The starting design is a 118-residue nanobody that lies across strands, loops and helices of its target, a DUF4194 domain-containing protein from Micrococcales.

Target sequence: MLPPEGPAVGAPEPTGGQLWPDDAGTLLASSRRALVQLVRGPYLSAARHGALWGALLNDEPAIRSRLADLFLDLVVDADHEVAFVRNVDQPEVDAPRVVRTAPMTFLDTAMLLHLRQTLLAAGAGERVIVGQDELAEQLEVYRSASSTDAAGFAKRVNASWVKLQKYGILATTTTEGRCEVSPVLRLVFGPEQISAVRAEYARLAAPPDEPTDEAAGVGDDAHDDDHDDEERP

Starting nanobody: QVQLQESGGGLVQAGGSLRLSCAASAAVSSFIAMGWYRQAPGKERAAAAAALPFNFELAADSVKGRFTISRDNAKNTVYLQMNSLKPEDTAVYYCAASSGIGFNFEYWGQGTQVTVSS

The two are predicted to dock like this:
């Protein structure tokens, strides 16, 4: 019987051999586990997946090759110690879409911004756990002034809550209705994304013109902040 | 230093379509994030559509369902497909990109004018 992997102290995977009878795989077990984490997503990071991050660094060319066989492009950011995969964008190849993208509604974006603020207020390394009911209360300010349908808003909040779990921003806990916020969210919202959220807030303050295409003149004019347009000194 | 150059802008009637192109001096496959921003007269520059790390996609609600961002690595070009254009879409459109996960867009084009007439 093999020892439990939980208490192991960073020993590298053994070399050689099949992992099961008739195993045709050629990668070390640790490299295969890193590959699986990359495919499942949403990311692989040193902070959450230390041993797998090490395996990726040790075997990156082979892992990249296997991902390419699945029409996936590997993105590695060594400075932030994080990696993820994305679909290959080659129209002539007509590659299948292997990983899903996460399209962001206004409420999704507002929820993400609030969750990011909660993360930034917490201490480094502190777990951040949030409740859906607490979050819905805090997002109530974004309910349209022309809407009195609290049940409709609650459904939209629930849809965003479920979507963020699906895309790995919220991780389930043993307590129903409460999730851990992924630390990766600190990386998702830089100045340009914050400007996009401000644009949506400005649009919501304007009178609605149409049910689905809010084209009030304010919404498209989100502050393009002069935040540190650093590539233009 | 990467240079971005937009093209494909112009005058179009409401309801029409345009495809903006953004030619890059470095491989677009190296961009981790890319986006299109727009600035209407007298207004601040605002996001229209972006492809972000971890497969997030951002689009302003005012353009959702009408604008699609894409790239073509073989042609080294980023695109913005704009459909069902409205006069409110009139703006200078800027291509932006980053080769890093830290989300400051490092590279910006000089812009292309899109004018949508009633």
């Amino acid at each position: 019987m093999l020892p439990p992997e939980g208490p192991a102290v960073g020993a590298p995977e053994p070399t050689g051999g099949q992992l099961w009878p008739d195993d045709a795989g050629t990668l070390l077990a640790s490299s295969r586990r890193a590959l699986v984490q990359l495919v499942r997503g949403p990311y692989l990071s040193a902070a959450r997946h230390g041993a797998l991050w090490g395996a990726l660094l040790n075997d990156e060319p082979a892992i990249r090759s296997r991902l390419a066989d699945l029409f996936l492009d590997l993105v590695v950011d060594a400075d932030h110690e994080v990696a993820f995969v994305r679909n290959v964008d080659q129209p002539e190849v007509d590659a299948p879409r292997v990983v899903r993208t996460a399209p962001m509604t206004f409420l999704d974006t507002a929820m993400l911004l609030h969750l990011r603020q909660t993360l930034l207020a917490a201490g480094a390394g502190e777990r951040v756990i949030v409740g859906q009911d607490e979050l819905a209360e805090q997002l109530e300010v974004y309910r349209s002034a022309s809407s009195t349908d609290a049940a409709g808003f609650a459904k939209r909040v629930n849809a965003s809550w479920v979507k963020l779990q699906k895309y790995g921003i919220l991780a389930t806990t043993t307590t129903e209705g409460r999730c851990e916020v992924s630390p990766v969210l600190r990386l998702v919202f830089g100045p340009e994304q914050i400007s996009a959220v401000r644009a949506e807030y400005a649009r919501l303050a304007a009178p609605p013109d149409e049910p689905t295409d809010e084209a009030a003149g304010v919404g498209d004019d989100a502050h393009d902040d002069d935040h540190d347009d650093e590539e233009r000194p | 230093q990467v240079q971005l150059q937009e093209s494909g802008g112009g005058l179009v009637q409401a309801g029409g379509s345009l495809r903006l192109s953004c030619a890059a001096s470095a491989a677009v496959s190296s961009f981790i994030a890319m986006g299109w921003y727009r600035q209407a007269p007298g207004k601040e520059r605002a996001a229209a559509a972006a492809a972000l790390p971890f497969n997030f996609e951002l689009a302003a609600d005012s353009v959702k369902g009408r604008f699609t961002i894409s790239r073509d690595n073989a042609k080294n070009t980023v695109y913005l497909q704009m459909n069902s254009l409205k006069p409110e879409d009139t703006a200078v459109y800027y291509c932006a990109a980053s080769s890093g996960i830290g989300f400051n867009f490092e590279y910006w084009g000089q812009g292309t004018q899109v004018t949508v007439s009633s």

Every structure and effect on binding described here comes from computation, not experiment. Residues are numbered sequentially along each chain, without an antibody numbering scheme.

CDR1 meets the target around Val75, Phe84 and Arg86. CDR2 covers a hydrophobic surface and pairs its backbone with the target's Ala102 and Met104, while CDR3 reaches from the target's Asp77 to Gln193. The framework also takes part, its Arg71 forming a salt bridge with the target's Asp89. Each step is compared with the current lead, which at first is this design.

The first step puts valine in place of both Phe54 in CDR2 and Phe103 in CDR3. Phe54 sits among the target's Tyr43, Val82, Phe84, Val184, Leu187 and Val188, and Phe103 rests on the target's Gln193. Carrying both valines, the binder is predicted to attach far less firmly, and no reliable bound arrangement emerges. Valine is probably too small to fill the space around position 54, although this pairing cannot separate the two effects.

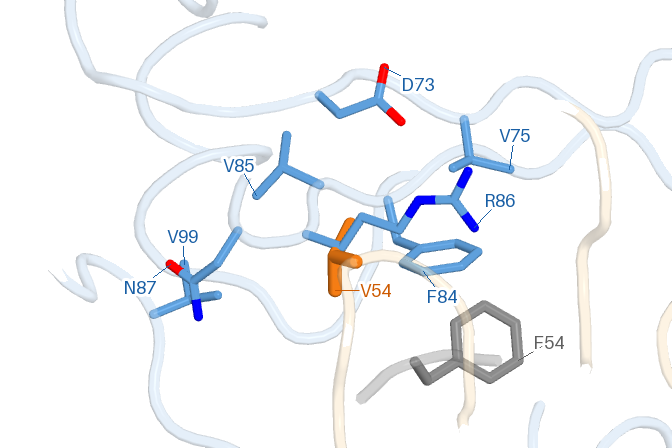
Valine (orange) in place of Phe54 (gray), overlaid on the earlier pose, with target residues including Val75, Phe84 and Arg86 in blue. Each close-up shows one of several predicted models, with close polar atoms joined by dashes; only those that persist from model to model count as bonds in the text.

Next comes leucine in place of Ile32, a CDR1 residue lying against the target's Val75 and Phe84. The binder bearing leucine is expected to engage the target less tightly than the current lead does. Leu32 reaches Val75 but not Phe84, the nanobody shifts, and its Asn55 stops leaning on the target's Arg86. Since the two side chains match in size and hydrophobicity, the different branch point probably alters how the binder seats itself.

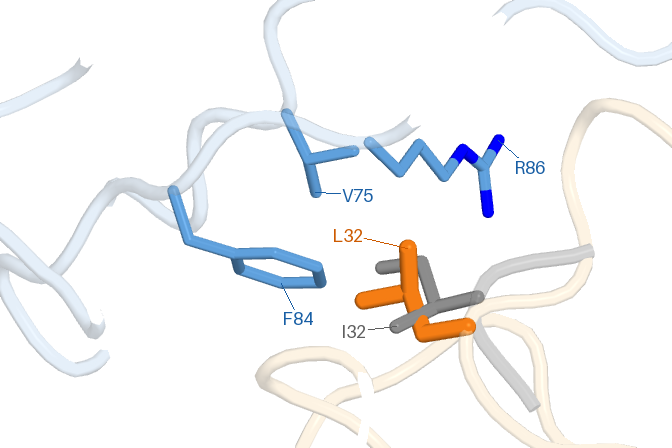
Leucine in place of Ile32, beside the target's Val75, Phe84 and Arg86.

Within CDR2, histidine in place of Asn55 is combined with methionine in place of Leu58. Asn55 hydrogen-bonds to the backbone of the target's Val85, lies against Arg86 and Thr101, and pairs its own backbone with Ala102. Leu58 only grazes the target's Met104, Thr109 and Ala196. The pair greatly weakens predicted binding and leaves the binder's placement uncertain. A histidine ring may be unable to reproduce the small amide's hydrogen bond, but methionine could also contribute.

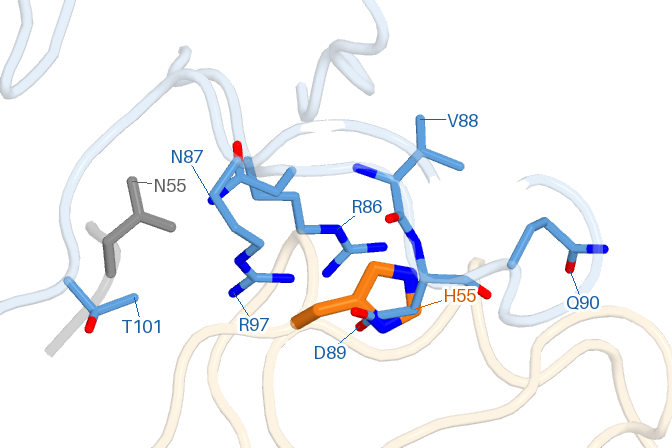
Histidine in place of Asn55, overlaid on the earlier pose, near the target's Arg86, Asp89 and Thr101.

The following step puts isoleucine in place of Leu52, which extends from CDR2 to touch the target's Gln193. With this substitution, the binder is expected to attach much less firmly. No dependable complex is available to explain so large an effect, though branching next to the backbone may disturb the shape of CDR2.

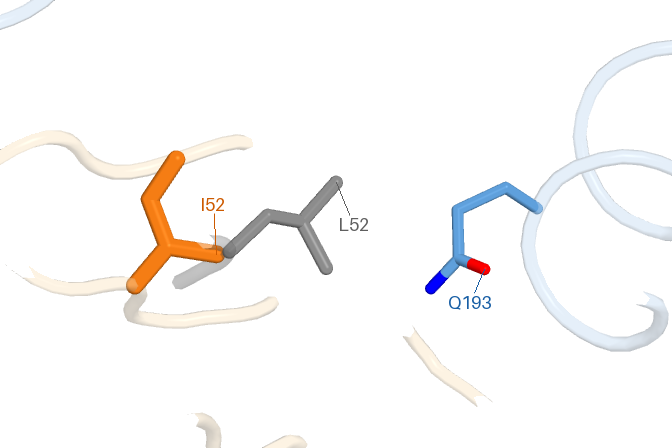
Isoleucine in place of Leu52, overlaid on the earlier pose, with the target's Gln193.

Threonine is then tried in place of the same Leu52, offering a smaller, polar side chain to the target's Gln193. The binder bearing threonine is predicted to engage far less tightly than the current lead, again without a well-defined placement. Threonine and isoleucine differ in polarity but both branch at the beta carbon, which suggests that leucine's shape matters here.

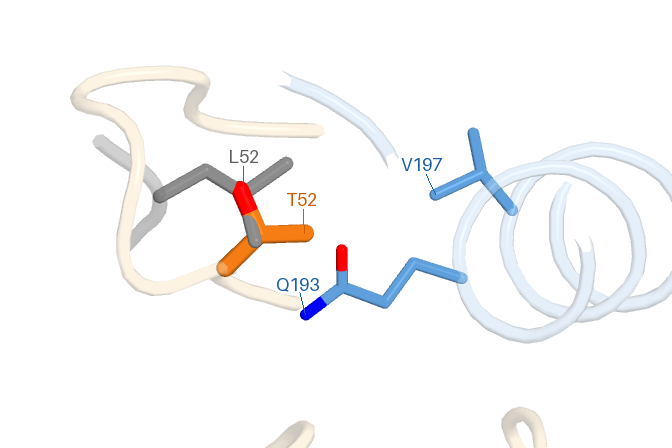
Threonine in place of Leu52, with the target's Gln193 and Val197.

In CDR3, leucine in place of Ile101 accompanies aspartate in place of Asn104. Ile101 contacts the target's Asp77, Phe84 and Leu187 and hydrogen-bonds to Asp77 through its backbone, while Asn104 rests on the target's Pro191. Together the substitutions improve predicted binding, and both enter the current lead. The binder shifts, and Leu101 stays against Asp77 and Leu187 but gives up Phe84 and the hydrogen bond. Asp104 keeps Pro191, adds contact with the target's Glu192 and hydrogen-bonds to its backbone. Aspartate suits the exposed backbone amides at the start of a helix, which may outweigh repulsion from the glutamate, but neither substitution can be credited alone.

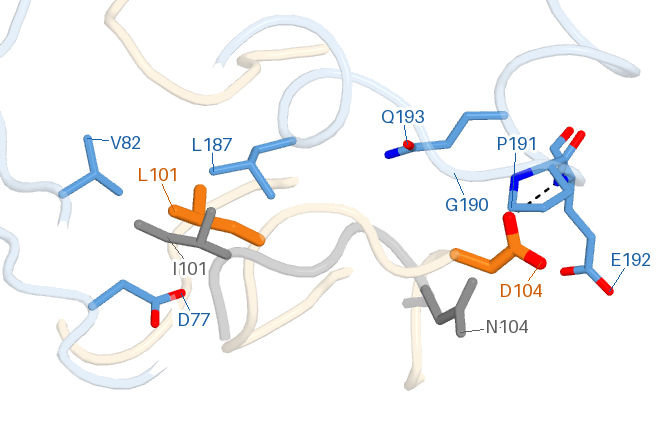
Leucine in place of Ile101 and aspartate in place of Asn104, with the target's Asp77, Leu187, Pro191 and Glu192.

The next step puts arginine in place of the new Leu101, which lies against the target's Asp77 and Leu187. Carrying arginine, the binder is predicted to attach less firmly. Arg101 merely brushes the target's Asp77, His80 and Leu187 and forms no salt bridge. It seems to sacrifice nonpolar packing without a compensating charge pair, and contacts gained elsewhere do not make up the difference.

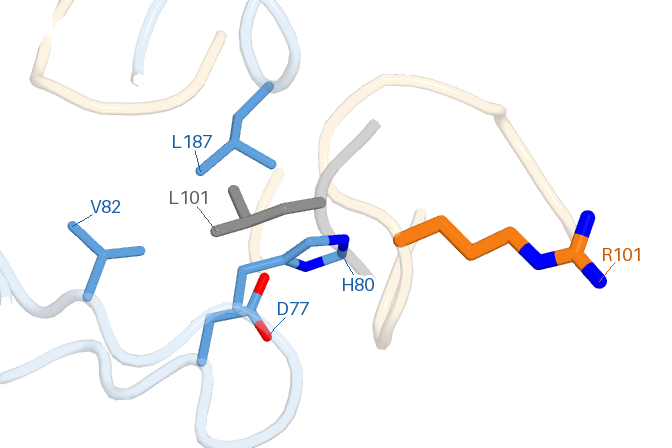
Arginine in place of Leu101, near the target's Asp77, His80 and Leu187.

Back in CDR2, phenylalanine in place of Asn55 removes the amide that bonds to the backbone of the target's Val85, beside Arg86 and Thr101. The resulting binder is expected to engage far less tightly than the current lead, and its position cannot be modelled reliably. Together with the earlier histidine variant, this suggests a site suited to a compact polar group and not to a ring.

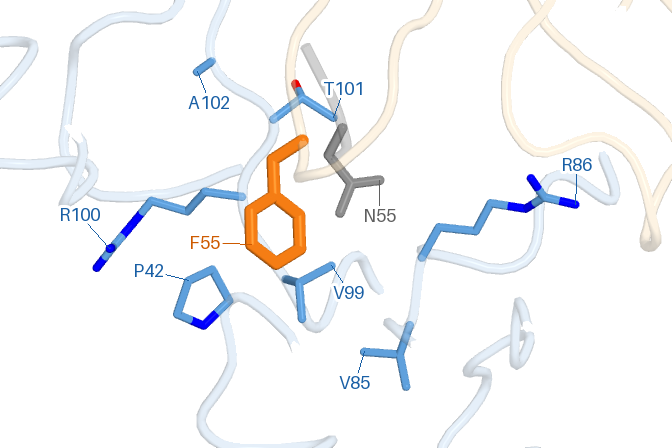
Phenylalanine in place of Asn55, with the target's Val85, Arg86, Thr101 and Ala102.

Histidine in place of Ile32 is then paired with glutamine in place of Leu58. In the current lead, Ile32 meets the target's Val75 and Phe84, while Leu58 skims the target's Thr109 and Val197. The combination sharply weakens computed binding. His32 retains only Val75, and Gln58 hardly reaches the target's Met104 and Thr109. As the binder shifts, its Phe54 loses the target's Leu187 and its Phe56 loses the target's Val188. As with leucine, a different shape at position 32 may unsettle the wider interface, although glutamine's share is unknown.

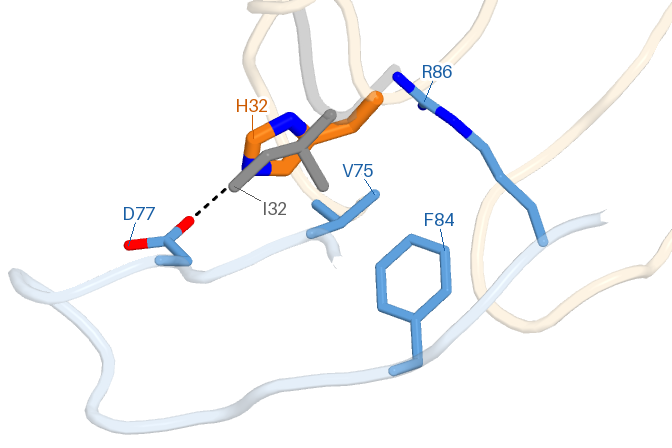
Histidine in place of Ile32, beside the target's Val75, Asp77, Phe84 and Arg86.

Another CDR2 pair puts tyrosine in place of Phe54 and isoleucine in place of Phe56. Phe54 occupies its hydrophobic pocket, and Phe56 contacts the target's Ala102, Met104, Tyr167, Ile169 and Val188. Carrying both substitutions, the binder is predicted to hold far less firmly, with no trustworthy bound structure. The added hydroxyl, the lost ring or both could spoil the fit to this largely nonpolar surface.

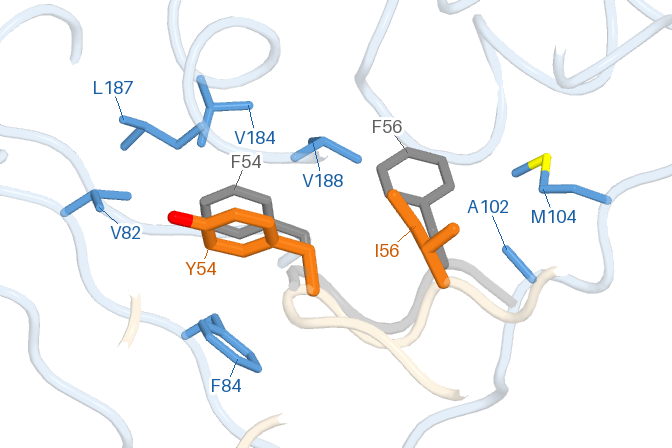
Tyrosine in place of Phe54 and isoleucine in place of Phe56, with the target's Phe84, Met104, Leu187 and Val188.

Tyrosine in place of Phe54 is next examined alone, adding just a hydroxyl to the ring enclosed by target residues such as Val82, Phe84 and Val184. The binder bearing it is expected to engage much less tightly than the current lead, and its placement is again unresolved. This substitution therefore suffices for a large loss, probably because the pocket lacks either room or a hydrogen-bonding partner for the hydroxyl.

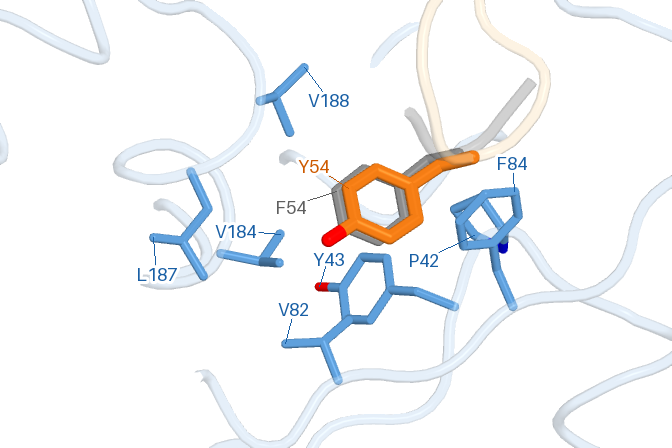
Tyrosine in place of Phe54, among the target's Tyr43, Val82, Phe84, Val184, Leu187 and Val188.

Phenylalanine in place of Leu101 enlarges the CDR3 side chain that touches the target's Asp77 and Leu187. The substitution has essentially no effect on predicted binding, so leucine stays. The ring keeps both contacts and also reaches the target's Val75, Val82 and Phe84, while the binder's Ile32 loses touch with Phe84. The site appears to accept hydrophobic residues of different sizes without rewarding extra bulk.

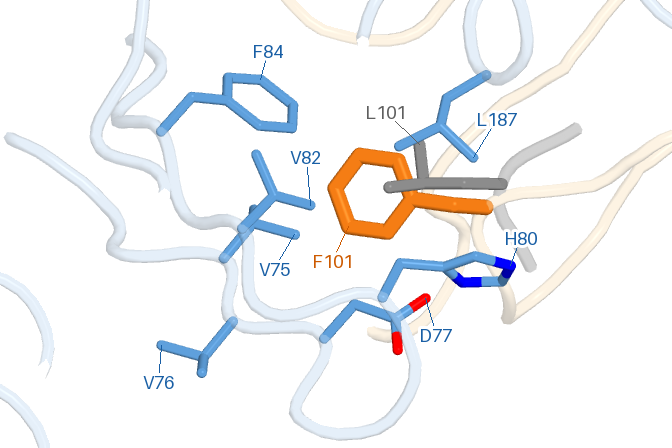
Phenylalanine in place of Leu101, with the target's Val75, Asp77, Val82, Phe84 and Leu187.

Nearby, serine is put in place of Phe103, which in the current lead makes only glancing contact with the target's Gly190 and Gln193. Carrying serine, the binder is predicted to attach more firmly, and the substitution is kept. Ser103 touches the same residues just as lightly, so the contacts do not explain the gain. A small polar residue may simply suit a position where a large hydrophobic ring has little to cover.

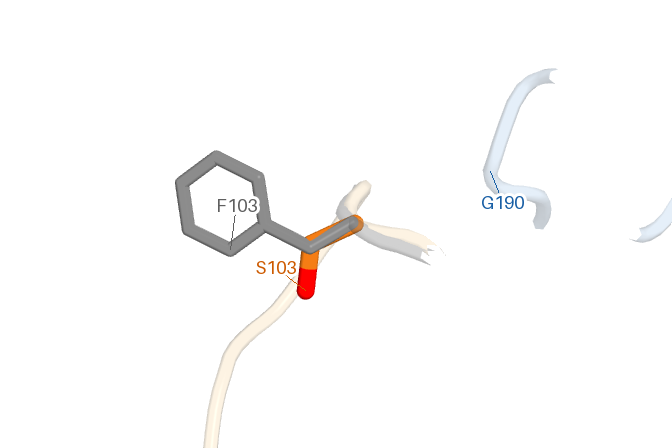
Serine in place of Phe103, near the target's Gly190.

Tryptophan is then put in place of Leu58, the CDR2 residue that scarcely reaches the target's Thr109 and Val197. The substitution improves predicted binding and joins the current lead. Trp58 settles against both residues and hydrogen-bonds to the target's Tyr201, although some packing is lost elsewhere, including that of the binder's Ile32 with the target's Phe84. The indole probably spans a gap that leucine leaves open. Methionine and glutamine appeared here only alongside other substitutions, so their own effects remain unknown.

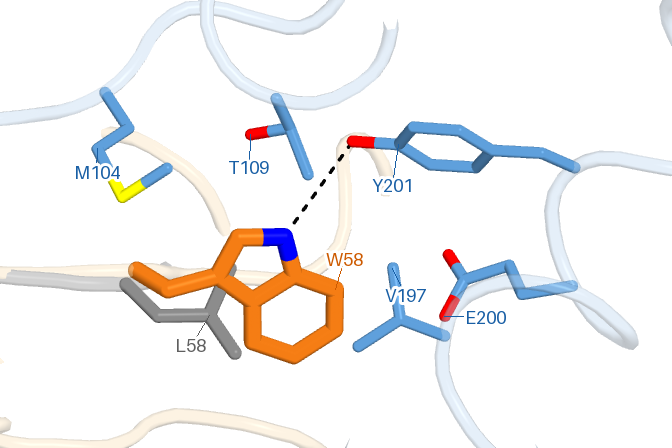
Tryptophan in place of Leu58, with the target's Thr109, Val197 and Tyr201.

This design, carrying Trp58, Leu101, Ser103 and Asp104, is the best overall. Its interface is modelled with confidence, and it is predicted to bind far better than the starting nanobody.

Final sequence: QVQLQESGGGLVQAGGSLRLSCAASAAVSSFIAMGWYRQAPGKERAAAAAALPFNFEWAADSVKGRFTISRDNAKNTVYLQMNSLKPEDTAVYYCAASSGLGSDFEYWGQGTQVTVSS

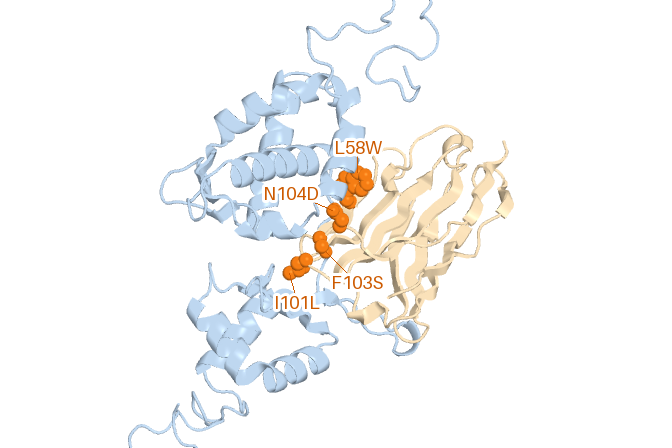
The final complex, with the target in pale blue, the binder in pale orange and the side chains that differ from the start as orange spheres.

Against this target, the predictions favor an interface built around the binder's CDR2. They call for phenylalanine at 54 in the pocket around the target's Phe84 and Val184, asparagine at 55 bonding to the target's backbone, leucine at 52, and tryptophan at 58 reaching the target's Tyr201. The binder's Phe56 covers neighboring nonpolar surface, though it is never varied alone, and isoleucine is preferred at 32 in CDR1. In CDR3, they favor a hydrophobic residue at 101, serine over phenylalanine at 103 and, at least alongside Leu101, aspartate at 104 against the backbone of the target's Glu192 and Gln193. They argue against beta-branching at 52, a hydroxyl or probably a small side chain at 54, a bulky ring at 55, and arginine at 101, even with the target's Asp77 close by.